The target is a cupin type-2 domain-containing protein.

Target sequence: MSTIIRKNFDAPEETRPFEQGKGKLDLVDLDSGPVGRAVFEPGWQWSLHVKPIAGTDSCQAPHMGYCLSGRLAVRMDDGEQEEFGPGDLMVVPPGHDAWVVGDEACVMLDWQGVADYAKR

Starting minibinder sequence: SEMERILRAPMDQMSPEELQALAEKLMVTIDWAEDEGIKGAKELRKEFQAFLAGADFEKPEDEEEFFKLFMRFLRLLANQ

Predicted complex (target, then binder):
């Protein structure tokens, strides 16, 4: 059975701020879990601004995301690194750090791993 | 393409339940894209909603159709 569901990230059901005002995750909820739009401000780094909330040595959330604007670098625990810019699909497994590249905010859609991301 | 390869690899690792959840999340994202004025999003939303209403992710052909619709959405965003 289908039911029409319409939601918008500009009217999120939940917003989770990162530490030190370095951005936020806006969530819209579904029965199957949330989907997110993240804004990462310049100077954001997971290990500085989300790790205090998560409490793990590195980010353990898998991500399937899409970069709408800005640039984000991701470094896996094994040292592999990649950079994502506007138009790039980002698929990363658990076990990484990440940071904004440059002086513009990075805006990402994320379909996976956001249920507990930055959740206090 | 590179984007196709990047999307297909994780989708191949997903259970039918995980694919169903991802498809529902994509539906909401297409709604958002329509509200943002992304051209083509309204037509894609209609087609995707009809697909999702009858989809069975135990069937490889429905997984393949989902992959094609997902790719179409990503191309809309890229061409914006």
């Amino acid at each position: 059975m289908s039911t029409i569901i319409r939601k918008n990230f500009d009217a999120p059901e939940e917003t989770r701020p990162f530490e030190q005002g370095k951005g936020k995750l806006d969530l819209v909820d579904l029965d199957s879990g949330p989907v997110g739009r993240a804004v990462f401000e310049p100077g954001w780094q997971w290990s500085l601004h989300v790790k205090p909330i998560a409490g793990t040595d590195s980010c353990q959330a898998p991500h399937m995301g899409y970069c709408l604007s800005g640039r984000l670098a991701v470094r896996m625990d094994d040292g592999e690194q990649e950079e994502f810019g506007p138009g790039d699909l980002m698929v990363v497994p658990p076990g990484h750090d990440a940071w904004v590249v440059g002086d513009e905010a990075c805006v990402m859609l994320d379909w996976q791993g956001v249920a507990d991301y930055a959740k206090r | 393409s590179e984007m196709e390869r990047i999307l297909r690899a994780p989708m191949d690792q997903m259970s039918p339940e995980e694919l169903q959840a991802l498809a529902e999340k994509l539906m909401v994202t297409i709604d958002w894209a329509e509200d943002e004025g992304i051209k083509g999003a309204k037509e894609l939303r209609k087609e995707f909603q009809a697909f999702l209403a009858g989809a069975d992710f135990e069937k490889p052909e429905d997984e393949e159709e989902f992959f094609k619709l997902f790719m179409r959405f990503l191309r809309l965003l890229a061409n914006q």

All structures and effects described here are computed, and none has been confirmed by experiment.

Step 1. Do the binder replacements p.Ile6Pro and p.Leu74His together improve or worsen predicted binding?

Prediction: They worsen it greatly, so the starting design remains the baseline. Ile6 in helix 1 packs against target Leu89 and Val91, and Leu74 in helix 4 against target Tyr66 and Leu89. The variant cannot be placed with confidence. Proline may disrupt its helix and histidine may be too polar for these strand residues, but their effects cannot be separated.

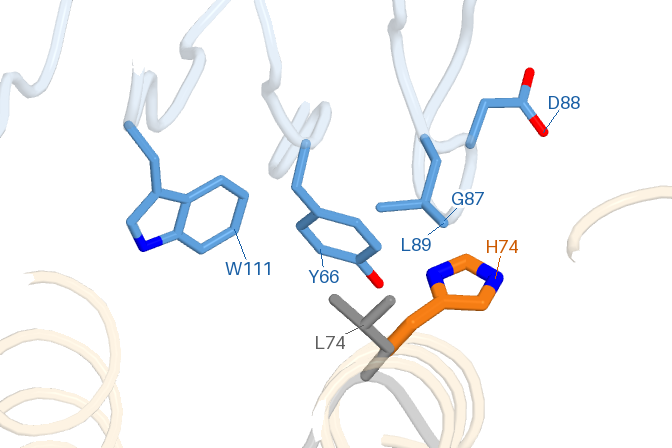
Position 74 in p.Leu74His is shown with target Tyr66, Leu89 and Trp111, with the old side chain gray, the new one orange and target residues blue. These views use one predicted model apiece and draw its polar contacts as dashes; the discussion ignores those that don't recur across predictions.

Step 2. Gain, loss or no change from p.Leu22Met with p.Leu74Trp?

Prediction: A large loss. Leu22 in helix 2 rests on target Met64 and Trp111, and the variant has no reliable pose. Both replacements stay hydrophobic, which suggests that shape matters too, though either could be responsible.

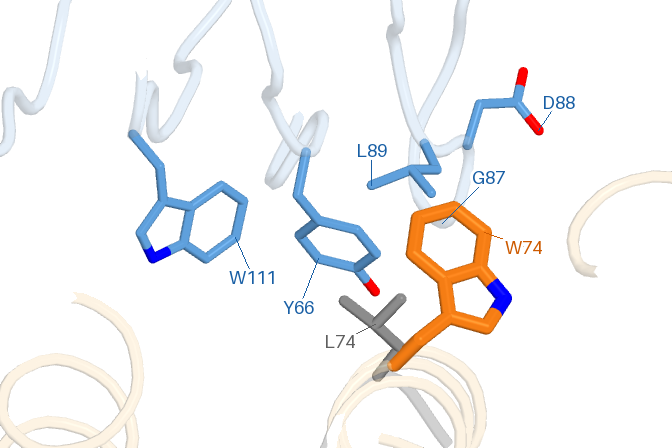
The replacement p.Leu74Trp is shown near target Tyr66, Leu89 and Trp111.

Step 3. True or false: p.Met3Glu would outperform the baseline in predicted binding.

Prediction: False, it would underperform. Met3 in helix 1 packs against target Leu89, which glutamate only grazes. A charged side chain is probably a poor cover for this nonpolar spot.

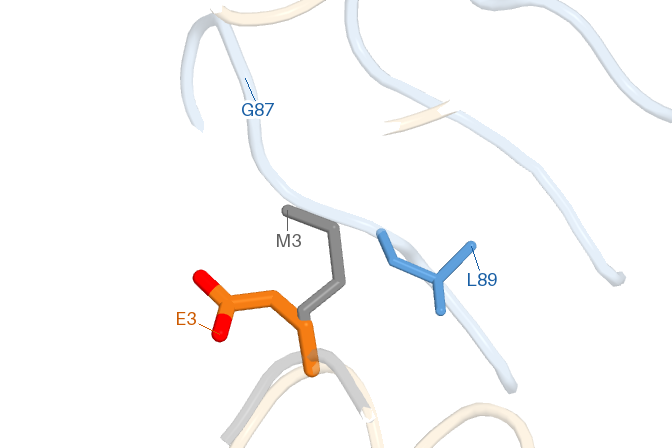
The replacement p.Met3Glu is shown with target Gly87 and Leu89.

Step 4. How is the computed favourability of binding affected by p.Pro10Leu with p.Arg45Leu?

Prediction: It goes down. Leu10 keeps the proline's contacts with target Met64 and Val91, while position 45 in helix 3 gives up a faint touch on target Ile4. Binder Asp31 gains a salt bridge to target Arg6, but binder Ile6, Leu7 and Leu74 all lose their packing on target Leu89, which may outweigh it.

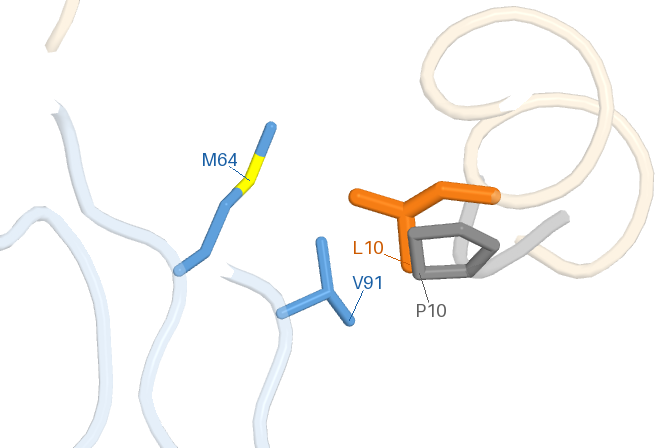
The replacement p.Pro10Leu is shown with target Met64 and Val91.

Step 5. Can you tell whether p.Met3Tyr with p.Thr29Leu improves or worsens predicted binding?

Prediction: It worsens it sharply, leaving no dependable pose. Thr29 in helix 2 both packs against and hydrogen-bonds to target Trp111, and leucine lacks the hydroxyl for such a bond. Tyrosine might also fit poorly where Met3 meets target Leu89.

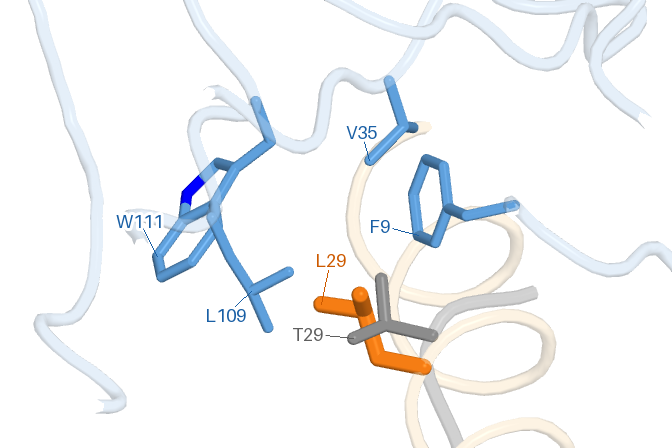
The replacement p.Thr29Leu is shown among target Phe9, Val35, Leu109 and Trp111.

Step 6. Gain, loss or no change from p.Pro10Ile?

Prediction: A loss. Pro10 sits on target Met64 and Val91, whereas the isoleucine variant's placement is uncertain. Together with step 4, this suggests that proline's compact ring or backbone shape suits the site better than a larger hydrophobic side chain.

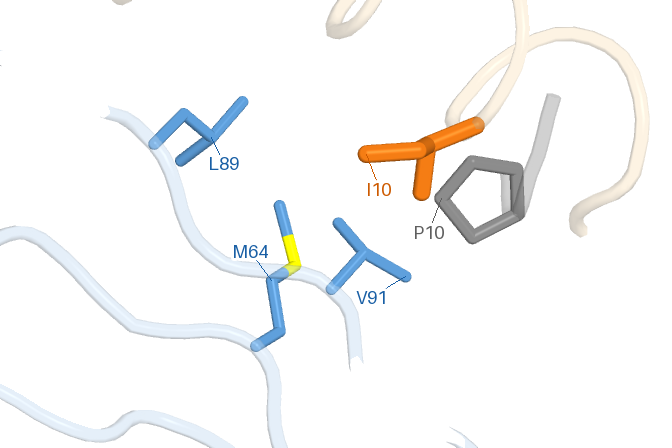
The replacement p.Pro10Ile is shown with target Met64, Leu89 and Val91.

Step 7. True or false: p.Leu26Glu with p.Phe70Ile would beat the baseline in predicted binding.

Prediction: False, it would fall far short. Leu26 in helix 2 brushes target Trp111, and Phe70 in helix 4 packs against it. No trustworthy pose emerges, perhaps because of the new charge beside that ring, the loss of its aromatic partner, or both.

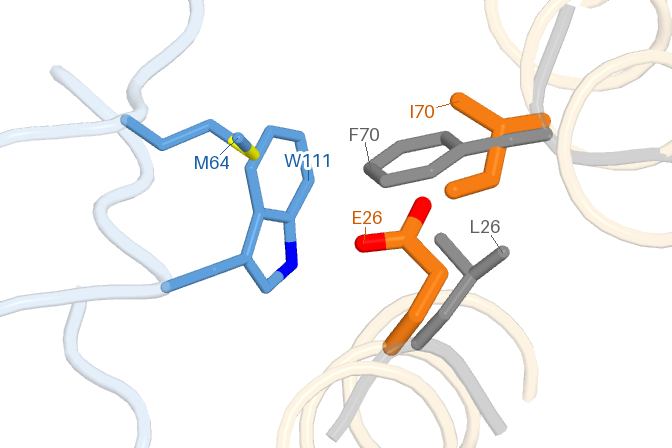
The p.Leu26Glu and p.Phe70Ile variant is laid onto the earlier design's pose beside target Met64 and Trp111.

Step 8. How does p.Leu7Thr affect the computed favourability of binding?

Prediction: It drops steeply. Leu7 in helix 1 packs on target Leu89, and the threonine variant finds no convincing pose. A shorter, more polar side chain probably cannot fill the same space.

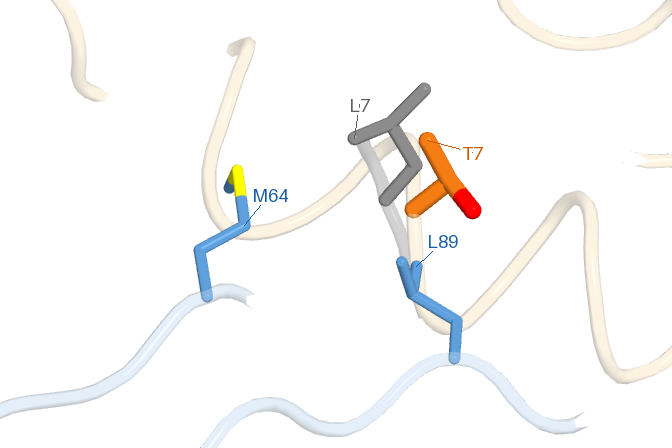
The replacement p.Leu7Thr is shown with target Met64 and Leu89.

Step 9. Does p.Lys25Ile with p.Asp35Tyr improve or worsen predicted binding?

Prediction: It worsens it greatly, and the pose becomes unreliable. In helix 2, Lys25 lies against target Leu30, Gly33, Val35 and Trp111 and hydrogen-bonds to the Trp111 backbone. Asp35 forms a salt bridge with target Arg6 and a hydrogen bond with Asn8. Isoleucine lacks lysine's reach and amine, and tyrosine lacks aspartate's charge, so either could hurt.

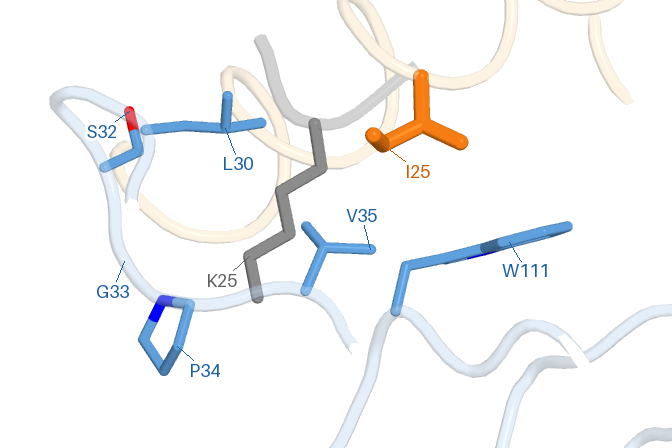
The replacement p.Lys25Ile is shown among target Leu30, Gly33, Val35 and Trp111.

Step 10. Gain, loss or no change from p.Phe70Tyr?

Prediction: A large loss. Phe70 packs on target Trp111, and adding just a hydroxyl leaves the complex without a credible pose. The site may have no room or bonding partner for that polar group.

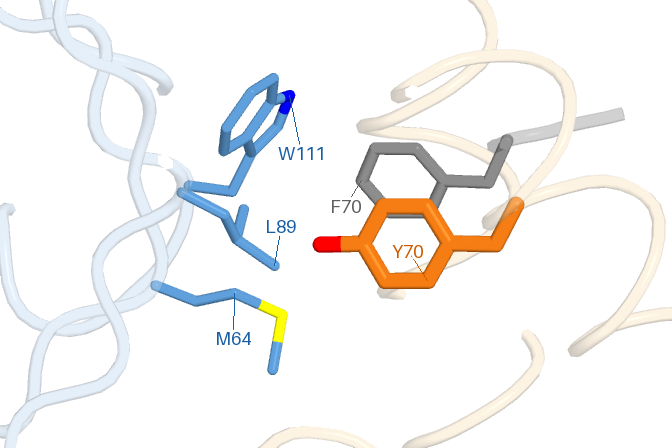
The replacement p.Phe70Tyr is shown with target Met64, Leu89 and Trp111.

Step 11. True or false: p.Ala21His would outperform the baseline in predicted binding.

Prediction: False, the two would roughly tie, and the baseline stays. Ala21 in helix 2 hardly reaches target Ser32, while histidine packs against it. Extra contact with this small loop residue appears to add little.

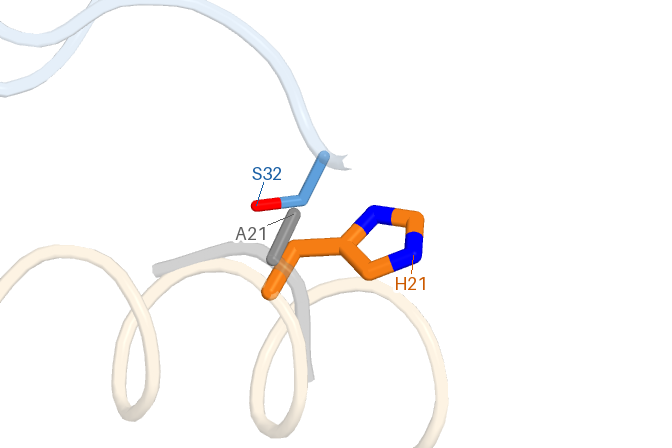
The replacement p.Ala21His is shown with target Ser32.

Step 12. How is the computed favourability of binding affected by p.Arg45Tyr with p.Ala78Glu?

Prediction: It goes up, and this variant becomes the baseline. Where Arg45 only skims target Ile4, Tyr45 hydrogen-bonds to the backbone of target Ile5. Glu78 in helix 4 keeps alanine's backbone hydrogen bond to target Tyr66, and binder Asp31 gains a salt bridge to target Arg6. These new polar contacts may explain the gain, though neither replacement can be credited alone.

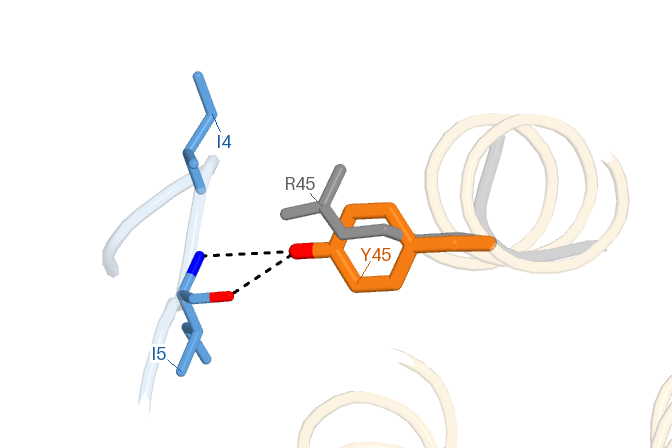
The replacement p.Arg45Tyr is shown with target Ile4 and Ile5.

Step 13. Can you tell whether p.Tyr45Glu improves or worsens predicted binding?

Prediction: Neither; it looks neutral, so Tyr45 stays. The hydrogen bond to the target Ile5 backbone gives way to a salt bridge with target Arg6. The two contacts may be of similar worth, or this position may matter little.

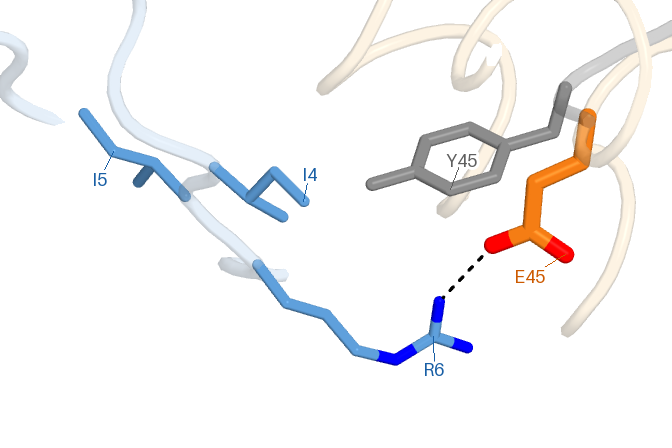
The replacement p.Tyr45Glu is shown with target Ile4, Ile5 and Arg6.

Step 14. Gain, loss or no change from p.Leu7Phe?

Prediction: A large loss. Exchanging the leucine on target Leu89 for a bulky ring leaves no reliable pose. Since the smaller threonine also fares badly, this position seems to need leucine's size and shape as well as its hydrophobicity.

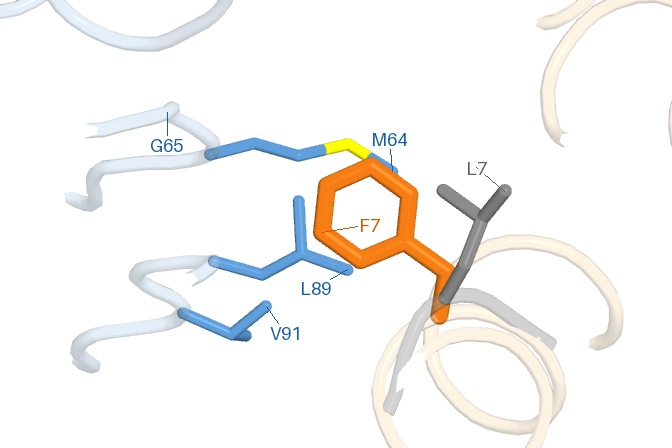
The replacement p.Leu7Phe is shown with target Met64, Leu89 and Val91.

Step 15. True or false: p.Leu22His with p.Asp31Ile would beat the baseline in predicted binding.

Prediction: False, it would do far worse, with its placement in doubt. Histidine brings polarity to where Leu22 meets target Met64 and Trp111, and isoleucine cannot reproduce the salt bridge from Asp31 to target Arg6. Either mismatch could be the cause.

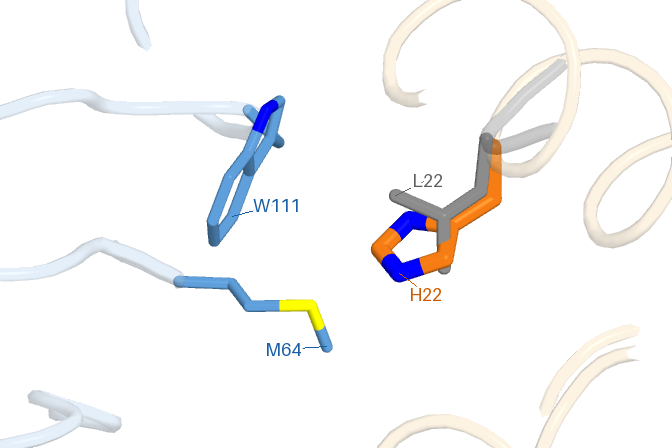
The replacement p.Leu22His is shown by target Met64 and Trp111, with the variant laid onto the earlier design's pose.

Step 16. How do p.Glu34Arg and p.Glu36Lys together affect the computed favourability of binding?

Prediction: It goes up, and both helix 2 replacements join the baseline. Glu36 sits near the like-charged target Asp10, whereas Lys36 forms a salt bridge with it. Binder Leu26 also settles against target Trp111. Glu34 has no steady contact, and Arg34 brings a positive charge near target Arg6. Turning repulsion into attraction at position 36 is the likelier benefit, but it is not tested alone.

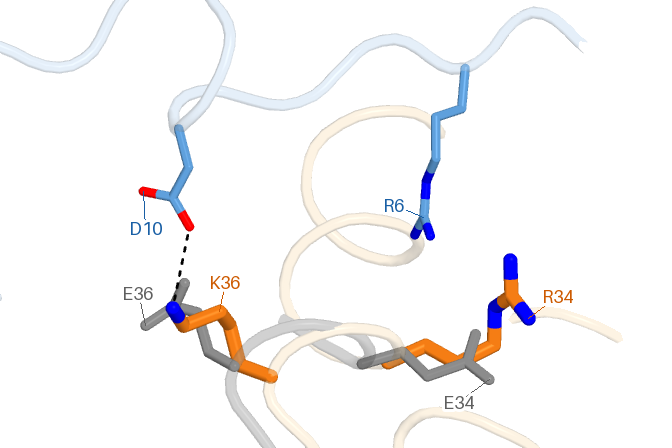
The replacements p.Glu36Lys and p.Glu34Arg are shown with target Arg6 and Asp10.

Step 17. Does p.Phe70Val with p.Leu77Ile improve or worsen predicted binding?

Prediction: It worsens it severely, and no dependable pose remains. In helix 4, Phe70 packs on target Trp111 and Leu77 on target Tyr66. Valine may leave a gap, and isoleucine's branching near the backbone may alter the fit; their shares are unknown.

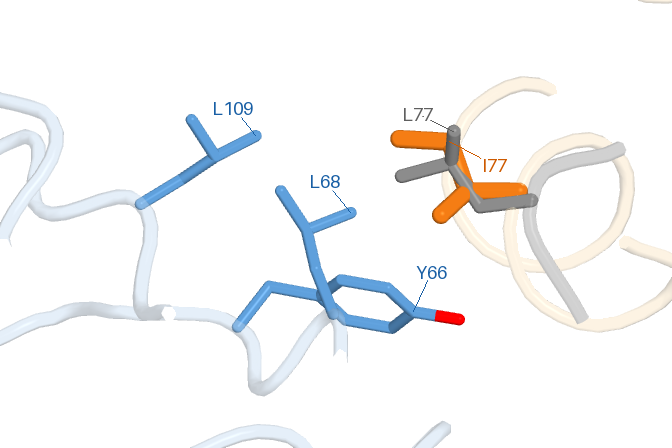
The replacement p.Leu77Ile is shown with target Tyr66, Leu68 and Leu109.

Step 18. Gain, loss or no change from p.Asp31Gln?

Prediction: A gain, and the replacement is kept. In the current baseline, Asp31 only grazes target Arg6 and Lys7. Gln31 packs on Arg6 and hydrogen-bonds to the backbone of target Ile5 and Lys7, probably because its longer side chain ends in an amide that can both donate and accept. Binder Trp32 gains packing on target Asn8, while binder Asp35 loses its hydrogen bond to that residue.

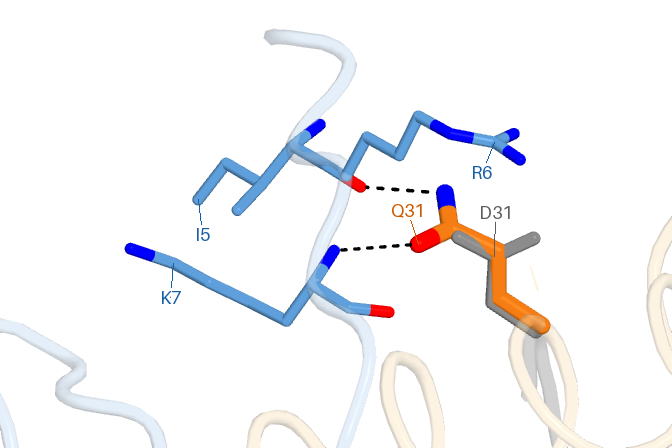
The replacement p.Asp31Gln is shown with target Ile5, Arg6 and Lys7.

The best design carries p.Asp31Gln, p.Glu34Arg, p.Glu36Lys, p.Arg45Tyr and p.Ala78Glu. It is predicted to bind far better than the starting design, with a confidently modelled interface.

Final sequence: SEMERILRAPMDQMSPEELQALAEKLMVTIQWARDKGIKGAKELYKEFQAFLAGADFEKPEDEEEFFKLFMRFLRLLENQ

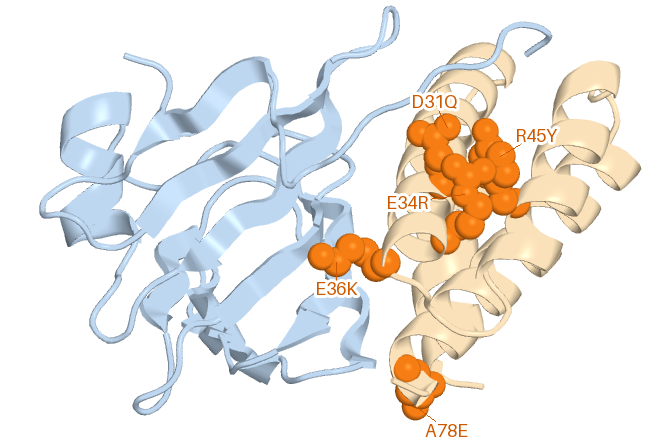
The final complex is shown with the target pale blue, the binder pale orange and side chains that differ from the start as orange spheres.

The predictions favor a closely fitted nonpolar core over target Met64, Tyr66, Leu89, Val91 and Trp111. The binder supplies it with Met3, Ile6, Leu7, Pro10, Leu22, Phe70, Leu74 and Leu77. Single replacements support methionine at 3, leucine at 7, proline at 10 and phenylalanine at 70; evidence for the rest comes from paired changes. Binder Lys25 and Thr29 add packing and hydrogen bonds at target Trp111. Added charge, polarity or bulk in this core is best avoided, as even modest changes fare badly.

The predicted gains mostly involve the target's N-terminal loop, which favors polar partners: an amide at binder position 31 for the Ile5 and Lys7 backbone, an acid at 35 for Arg6, and probably a positive charge at 36 for Asp10. Binder positions 21 and 45 tolerate some variation, while the separate worth of Arg34, Glu78 and Tyr45, which has no steady target contact in the final model, remains unsettled.